# Side-chain replacements in a nanobody modelled against an Fe-S oxidoreductase

The starting design was a 125-residue nanobody whose CDR loops lay across helices, strands and a short loop of its target, an Fe-S oxidoreductase. All structures and binding outcomes described here were predicted, and none was measured. Residues are numbered sequentially along each chain, not by an antibody scheme.

Target sequence: MKRMLFDSPVSRLGYLYANLVGLVWGSIWSTGRVQRRNGLWIFTGMPNWTFGRGGSCVGGCYLTGTNVSDDVLEHEAVHKRQWQRYGMLFPLFYLAAGTNPLKNRFEIEAGLEKGGYIRPARRGRQ

Starting nanobody: QVQLVESGGGSVQAGGSLRLSCAASGSTYFILIMGWFRQAPGKEREGVAALDVDYGPTYYANSVKGRFTVSLDNAKNTVYLQMNSLKPEDTALYYCAASKDDDGYYLDENNYAYWGQGTQVTVSA

Backbone model:
């Protein structure tokens, strides 16, 4: 049983380490405002090579250029929860879940629409 | 989506101690800060103590510094308030609160979106 490794002191230590890595990387490369919103440290104005796709979640840190809609932040907060649950095993499990984000169980759990992988259900509130 | 349940309130004589507990459930991964507030009869609710749930420091109202300690048990998603050297003026309804945002105003009740129902603390002379 993997209870020692999931939602445990070990996985929390892994989360805190990942969060520290994200804080250092974000502090070095961010050119925008740093905010703490929706459960995340948010680093904006990052050079494109410092994060993947629309942004990267490392521990509780979200690293991005300009992609900070509320839906995206909610999606990324689920990635924070996945970091907390799995600790430093999370990147390994993410890779093992596949390279197609539409079929990756971690992206599905975080919400494909909110992550920008599929069309929004409603746009009319604007 | 986050529920907070306080416990541990009661009556104690001045100079005594109590420990309050606040169990968080639901989507607790959104929480950045947690705090304790209190409201005495006829007074406005005031911030008592708060903490950042990861590395962050703790914050205390001046009236409780050195007597109260806030702490977190991450395994249980539970925040504690250890109250020592209690005084009659500490008599109040104590509330647990949580926020998903951190604007730097840790003892301002307006920054907290999630609230418990409160637990009564009574300190007799």
């Amino acid at each position: 049983m993997k209870r020692m490794l999931f939602d445990s002191p070990v996985s929390r230590l892994g989360y805190l380490y990942a969060n520290l890595v994200g804080l250092v990387w974000g502090s070095i490369w961010s050119t925008g405002r740093v905010q703490r919103r929706n459960g995340l440290w948010i680093f904006t104005g990052m050079p494109n090579w410092t994060f993947g796709r629309g942004g990267s979640c490392v521990g509780g840190c979200y690293l991005t250029g300009t992609n900070v809609s509320d839906d995206v932040l909610e999606h990324e907060a689920v990635h924070k929860r996945q970091w907390q649950r799995y600790g430093m095993l999370f990147p390994l499990f993410y890779l093992a879940a596949g390279t197609n984000p539409l079929k990756n169980r971690f992206e599905i759990e975080a919400g494909l629409e909110k992550g920008g992988y599929i069309r929004p259900a409603r746009r009319g509130r604007q | 989506q986050v529920q907070l349940v306080e416990s541990g309130g009661g009556s104690v004589q001045a100079g005594g101690s109590l420990r309050l507990s606040c169990a968080a459930s639901g989507s607790t991964y959104f929480i950045l800060i947690m705090g304790w507030f209190r409201q005495a009869p006829g007074k406005e609710r005031e911030g008592v103590a708060a903490l950042d749930v990861d590395y962050g420091p703790t914050y205390y109202a001046n009236s409780v510094k050195g007597r109260f300690t806030v702490s977190l048990d991450n395994a249980k998603n539970t925040v504690y308030l250890q109250m020592n050297s209690l005084k009659p003026e500490d008599t109040a309804l104590y509330y647990c609160a949580a926020s998903k945002d951190d604007d730097g105003y840790y003892l301002d009740e307006n920054n907290y979106a999630y609230w418990g129902q409160g637990t009564q603390v009574t300190v007799s002379a």

In CDR1, Tyr29 rested on target Ala77 and Arg81, Phe30 on Ala77, and Leu32 on Arg36 and Gly39. In CDR2, Asp52 and Asp54 formed salt bridges with target Arg36 and Arg12, respectively, while Tyr55 lay against target Leu16 and Asn19. CDR3 residues Lys100 to Asp102 ran alongside target Arg36 to Gly39, joined to them by main-chain hydrogen bonds. Each mutant was made from, and compared with, the best design so far, termed the incumbent.

## 1. Tyr29→Asp

Tyr29→Asp was computed to be strongly unfavorable. The tyrosine had covered target Ala77 and Arg81 while its backbone bonded to Lys80, but the mutant could not be placed with confidence. Although the neighboring target residues were basic, a short carboxylate was probably a poor substitute for a broad aromatic surface.

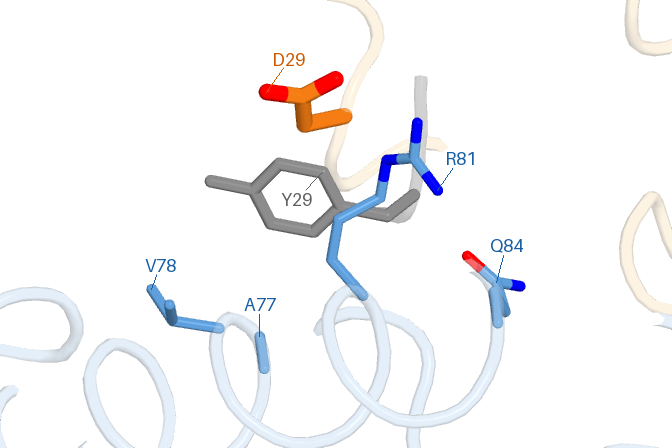
Tyr29→Asp beside target Ala77, Val78, Arg81 and Gln84, with the old side chain gray, the new one orange and the target residues blue. Each close-up shows one of several predicted models, with close polar atoms joined by dashes; some don't hold up in repeat predictions, and the text doesn't count them.

## 2. Phe30→Thr/Asp102→Pro

The pair Phe30→Thr/Asp102→Pro was computed to be unfavorable, leaving the starting design as incumbent. Thr30 exchanged target Ala77 for Asn38 and Glu74 and made a main-chain bond with Gly39. Pro102 lost the aspartate's packing, salt bridge and main-chain bond with target Arg36. Proline lacks an amide hydrogen and suits strand pairing poorly, making it a plausible cause, although it was not tested alone.

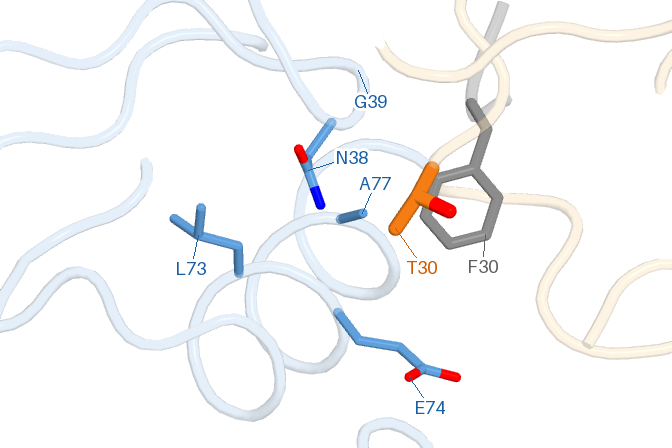
Phe30→Thr near target Asn38, Gly39, Glu74 and Ala77.

## 3. Phe30→Thr/Leu32→Ser/Lys100→Arg

Phe30→Thr/Leu32→Ser/Lys100→Arg was computed to be favorable, and this mutant became the incumbent. Thr30 again met target Asn38 and Gly39, while Ser32 stayed against Arg36 and hydrogen-bonded to the Gly39 backbone. Arg100 kept the lysine's contacts and added a salt bridge to target Glu74. Elsewhere, binder Asp54 paired with target Arg36, and binder Tyr55 shifted from target Leu16 to Trp41. Small polar residues may have suited the exposed backbone of the target loop, but no single replacement could be credited.

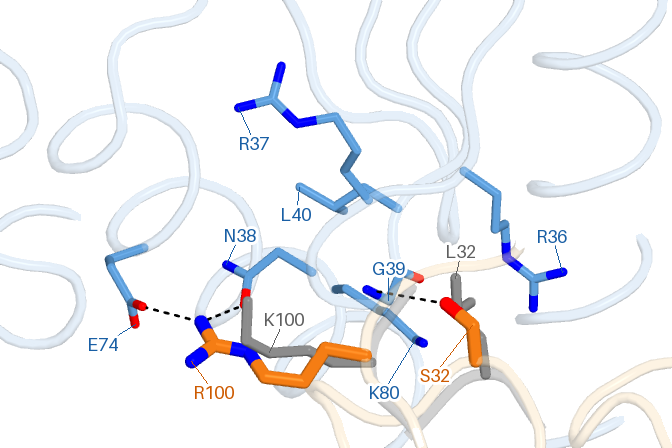
Lys100→Arg and Leu32→Ser with target Arg36 to Leu40, Glu74 and Lys80.

## 4. Val53→Gly

For Val53→Gly, the computed effect was highly unfavorable. The valine had only grazed target Arg12 and Arg36, so lost contacts hardly explained why no reliable complex emerged. Glycine may instead have made CDR2 too flexible to position the neighboring side chains.

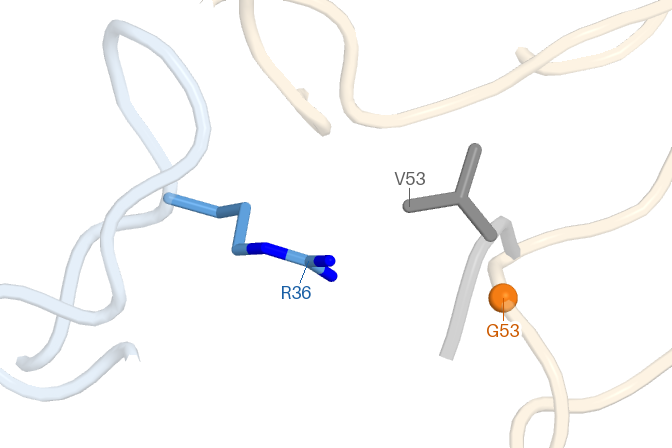
Val53→Gly near target Arg36, with the mutant laid onto the incumbent's pose.

## 5. Asp54→Pro

Asp54→Pro was computed to be unfavorable by a wide margin. The aspartate had hydrogen-bonded to target Tyr15, paired with Arg36 and reached Arg12 through its backbone, whereas proline merely brushed Tyr15 and Gln84. Binder Tyr55 also lost its bond to target Asn19 and its packing on Trp41, suggesting that proline distorted the loop as well as removing a polar group.

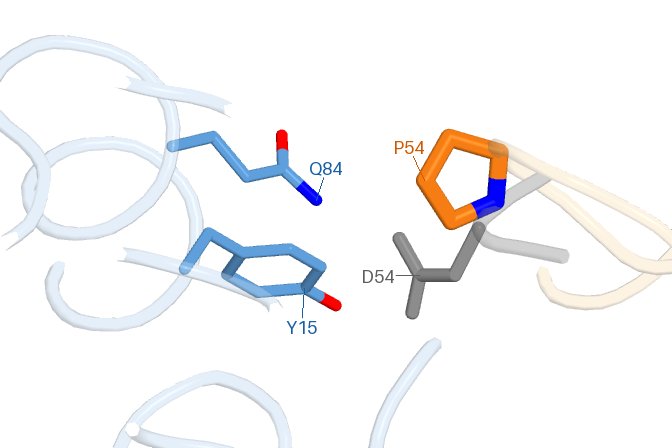
Asp54→Pro beside target Tyr15 and Gln84, with the incumbent laid onto the mutant's pose.

## 6. Tyr29→His/Ser32→Ala/Asp101→Tyr

Together, Tyr29→His/Ser32→Ala/Asp101→Tyr were computed to be strongly unfavorable, and gave no dependable pose. The replacements shrank the ring lying on target Ala77, Val78 and Arg81, removed the hydroxyl bonded to Gly39, and put a bulky ring where aspartate had met Arg37 and Asn38. Any of these could have contributed.

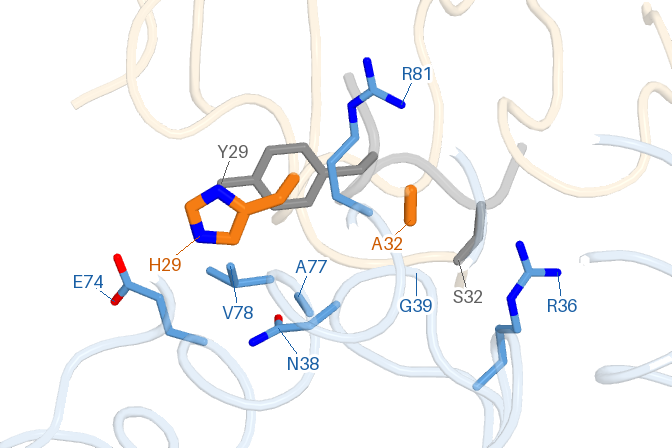
Tyr29→His and Ser32→Ala with target Arg36, Gly39, Ala77, Val78 and Arg81.

## 7. Tyr29→Phe/Asp101→Asn

The mutant carrying Tyr29→Phe/Asp101→Asn was computed to be very unfavorable. Both new residues kept their predecessors' contacts, which left the result unexplained locally. The losses lay elsewhere: binder Thr30 no longer rested on target Asn38, and binder Asp54 and framework Asn74 gave up hydrogen bonds to target Arg12.

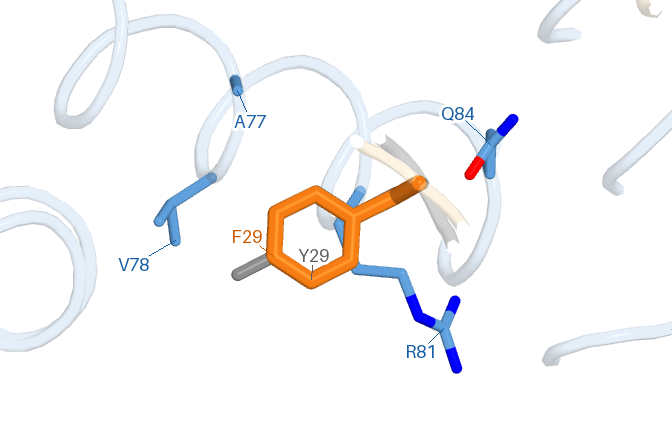
Tyr29→Phe in the double mutant, against target Ala77, Val78, Arg81 and Gln84.

## 8. Tyr29→Phe

On its own, Tyr29→Phe was also computed to be strongly unfavorable, and the nanobody had no well-defined position on the target. Removing the hydroxyl was thus enough for a large penalty, without any change at binder position 101. The tyrosine's hydrogen bond to target Lys80 came from its backbone, so the contacts did not show why the hydroxyl mattered.

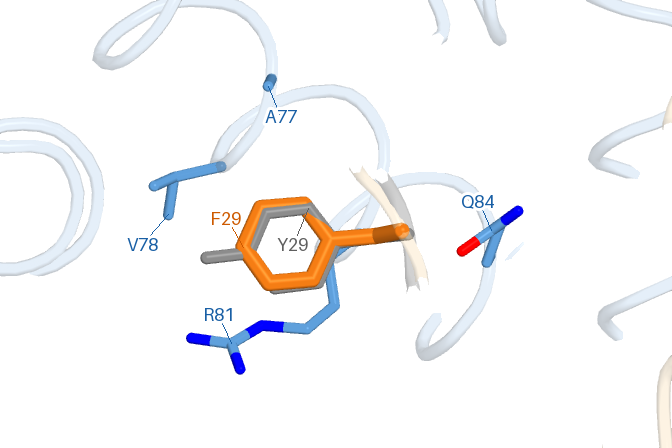
Tyr29→Phe as a single replacement, against target Ala77, Val78, Arg81 and Gln84.

## 9. Tyr55→Phe

Tyr55→Phe was computed to be favorable and was carried forward. The tyrosine had hydrogen-bonded to target Asn19 and leaned on Leu23 and Trp41; phenylalanine nestled against all of them without that bond. Binder Asp54 gained a salt bridge to target Lys80, although it and binder Asn74 lost hydrogen bonds to Arg12. This largely nonpolar patch appeared to prefer a plain ring, perhaps because burying a hydroxyl cost more than its bond returned.

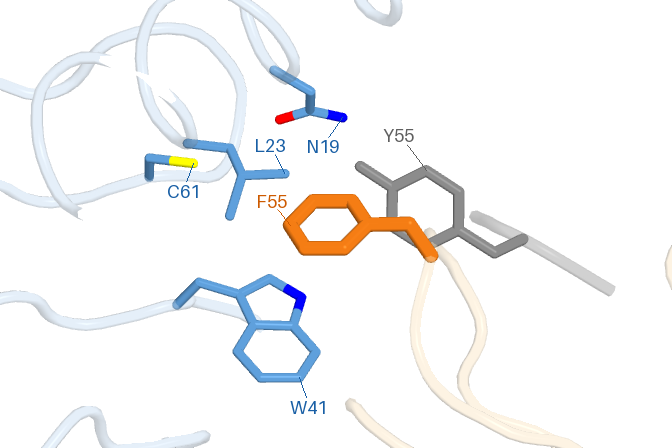
Tyr55→Phe among target Asn19, Leu23, Trp41 and Cys61.

## 10. Tyr29→Met/Ser32→Gln

With Tyr29→Met/Ser32→Gln, the computed outcome was heavily unfavorable, and no trustworthy arrangement was found. Flexible methionine probably could not reproduce the ring's fit on the target helix at Ala77 to Arg81, and glutamine may have crowded the space serine had occupied beside target Arg36 and Gly39. Their effects were not separated.

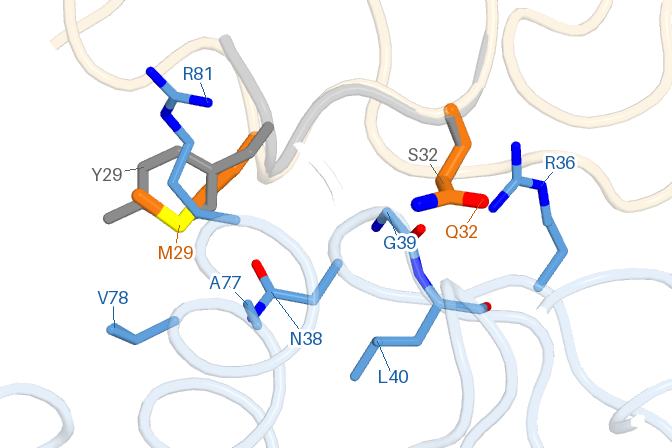
Tyr29→Met and Ser32→Gln laid onto the incumbent's pose, near target Arg36, Gly39, Ala77, Val78 and Arg81.

## 11. Thr30→His/Arg100→Phe

Thr30→His/Arg100→Phe was computed to be strongly unfavorable. His30 retained the threonine's contacts and added a hydrogen bond to target Glu74. Phe100 kept only the main-chain bonds to target Asn38 and Gly39, losing the other Asn38 contacts and the Glu74 salt bridge. Loss of the arginine seemed the likelier cause, though neither replacement was isolated.

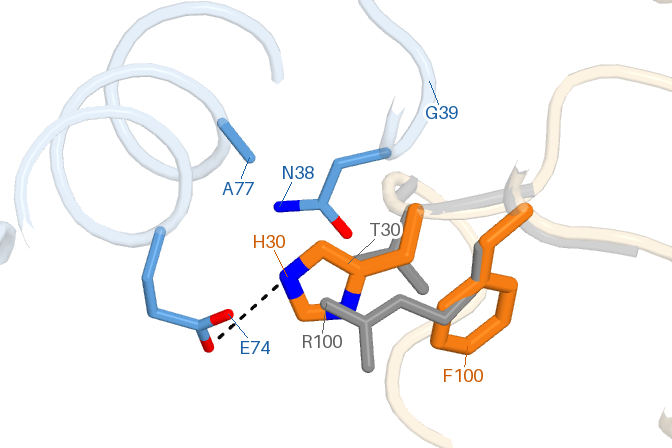
Arg100→Phe and Thr30→His around target Asn38, Gly39, Glu74 and Ala77.

## 12. Ile31→Ser/Asp52→Thr/Asp54→Leu

The combination Ile31→Ser/Asp52→Thr/Asp54→Leu was computed to be highly unfavorable, and its placement was uncertain. Ile31 had made little contact with the target, but both aspartates had paired with target Arg36, and Asp54 also with Lys80. Stripping these charges from a loop facing basic residues offered one explanation; a structural role for the isoleucine remained possible.

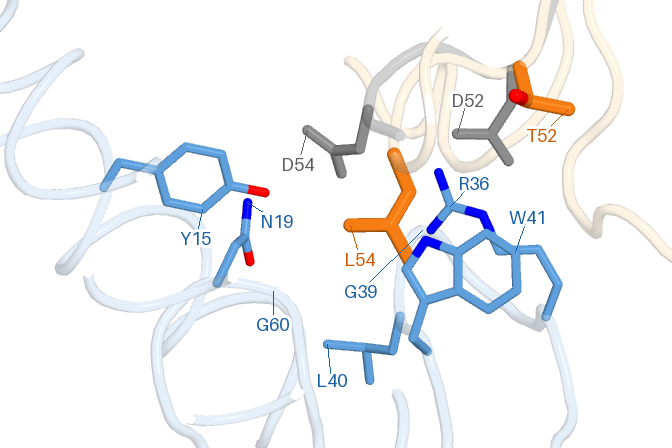
Asp54→Leu and Asp52→Thr laid onto the incumbent's pose, near target Tyr15, Asn19, Arg36 and Trp41.

## 13. Phe55→Ser/Asp101→Tyr/Asp102→Lys

Phe55→Ser/Asp101→Tyr/Asp102→Lys was computed to be very unfavorable, yielding no convincing complex. Serine was presumably too small to cover target Leu23 and Trp41. The CDR3 replacements also removed acidic groups beside target Arg36 and Arg37 and introduced a potentially repulsive positive charge. How the penalty was shared was unknown.

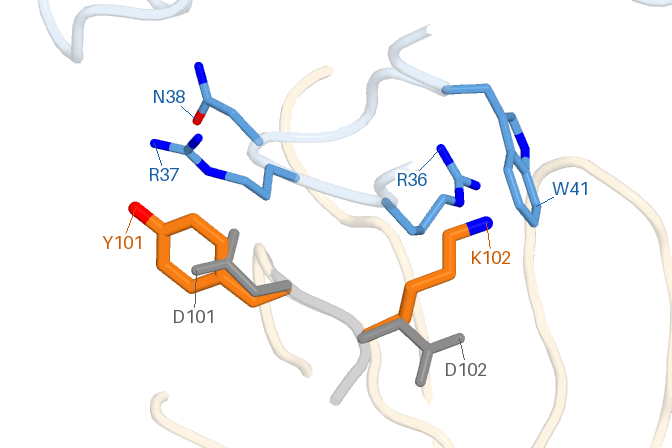
Asp101→Tyr and Asp102→Lys laid onto the incumbent's pose, beside target Arg36, Arg37, Asn38 and Trp41.

## 14. Tyr29→His/Ser32→Ala/Arg100→Lys

For Tyr29→His/Ser32→Ala/Arg100→Lys, the result was computed to be strongly unfavorable. Backbone hydrogen bonds survived at each position while other contacts thinned. His29 no longer reached target Val78, Ala32 lacked the bond to target Gly39, and Lys100 neither paired with target Glu74 nor lay against Asn38. These losses may have acted cumulatively.

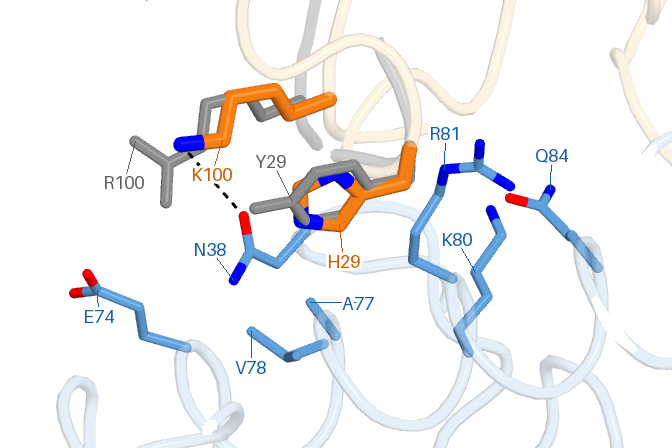
Tyr29→His and Arg100→Lys with target Asn38, Glu74, Ala77, Val78 and Arg81.

## 15. Val53→Thr/Asp102→Ser

Val53→Thr/Asp102→Ser was computed to be favorable, and both replacements entered the incumbent. Threonine kept valine's branched shape while adding a hydrogen bond to target Arg36, and Ser102 preserved the packing and main-chain bond with that same arginine. Binder Asp54 traded its salt bridges to target Arg36 and Lys80 for a hydrogen bond to Asn19. The new threonine bond was a plausible source of the gain, but neither replacement was tested alone.

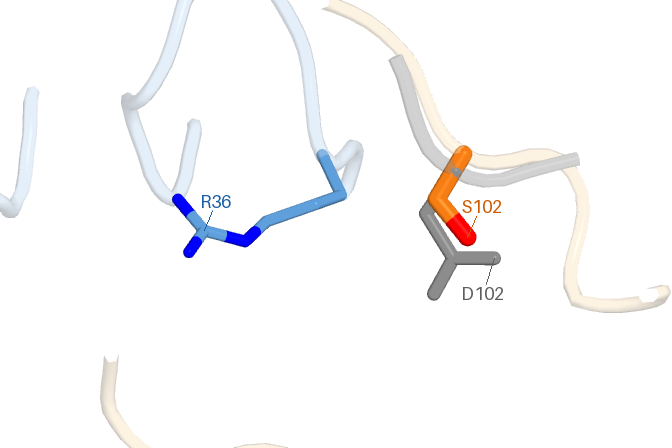
Asp102→Ser beside target Arg36.

## The final design and what the target favored

The best design was mutant 15, which carried Phe30→Thr/Leu32→Ser/Val53→Thr/Tyr55→Phe/Lys100→Arg/Asp102→Ser. It was computed to be far more favorable than the start, and its interface was predicted with confidence.

Final nanobody: QVQLVESGGGSVQAGGSLRLSCAASGSTYTISIMGWFRQAPGKEREGVAALDTDFGPTYYANSVKGRFTVSLDNAKNTVYLQMNSLKPEDTALYYCAASRDSDGYYLDENNYAYWGQGTQVTVSA

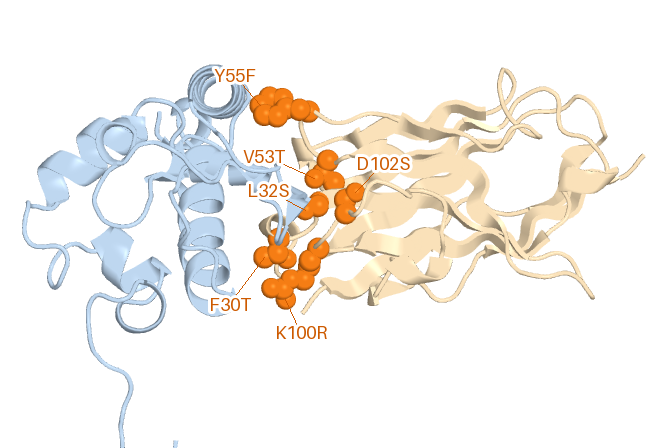
The final complex, with the target pale blue, the binder pale orange and the side chains that differ from the start as orange spheres.

The predictions favored a binder that paired with the backbone of target Arg36 to Gly39 and flanked this segment with aromatic residues. Binder position 29 called for tyrosine against target Ala77, Val78 and Arg81: every mutant that changed it fared much worse, even with phenylalanine. At binder position 55 the preference was reversed, with phenylalanine favored against target Leu23 and Trp41.

Between these rings, the predictions favored polar side chains, although the evidence came mostly from combined replacements. Small Thr30 and Ser32 fitted the target's Asn38 and Gly39 loop, and Arg100 reached target Glu74. Binder Asp52, Thr53 and Ser102 surrounded target Arg36, with no need for a charge at 102, while Asp54 bonded to target Tyr15 and Asn19, and Asp101 to the target's Asn38 backbone.

The clearest choices to avoid in the binder were loss of Tyr29, glycine at 53 and proline at 54. Less directly, the predictions argued against removing both CDR2 aspartates, against alanine or glutamine at 32, against aromatic residues at 100 or 101, and against proline or lysine at 102.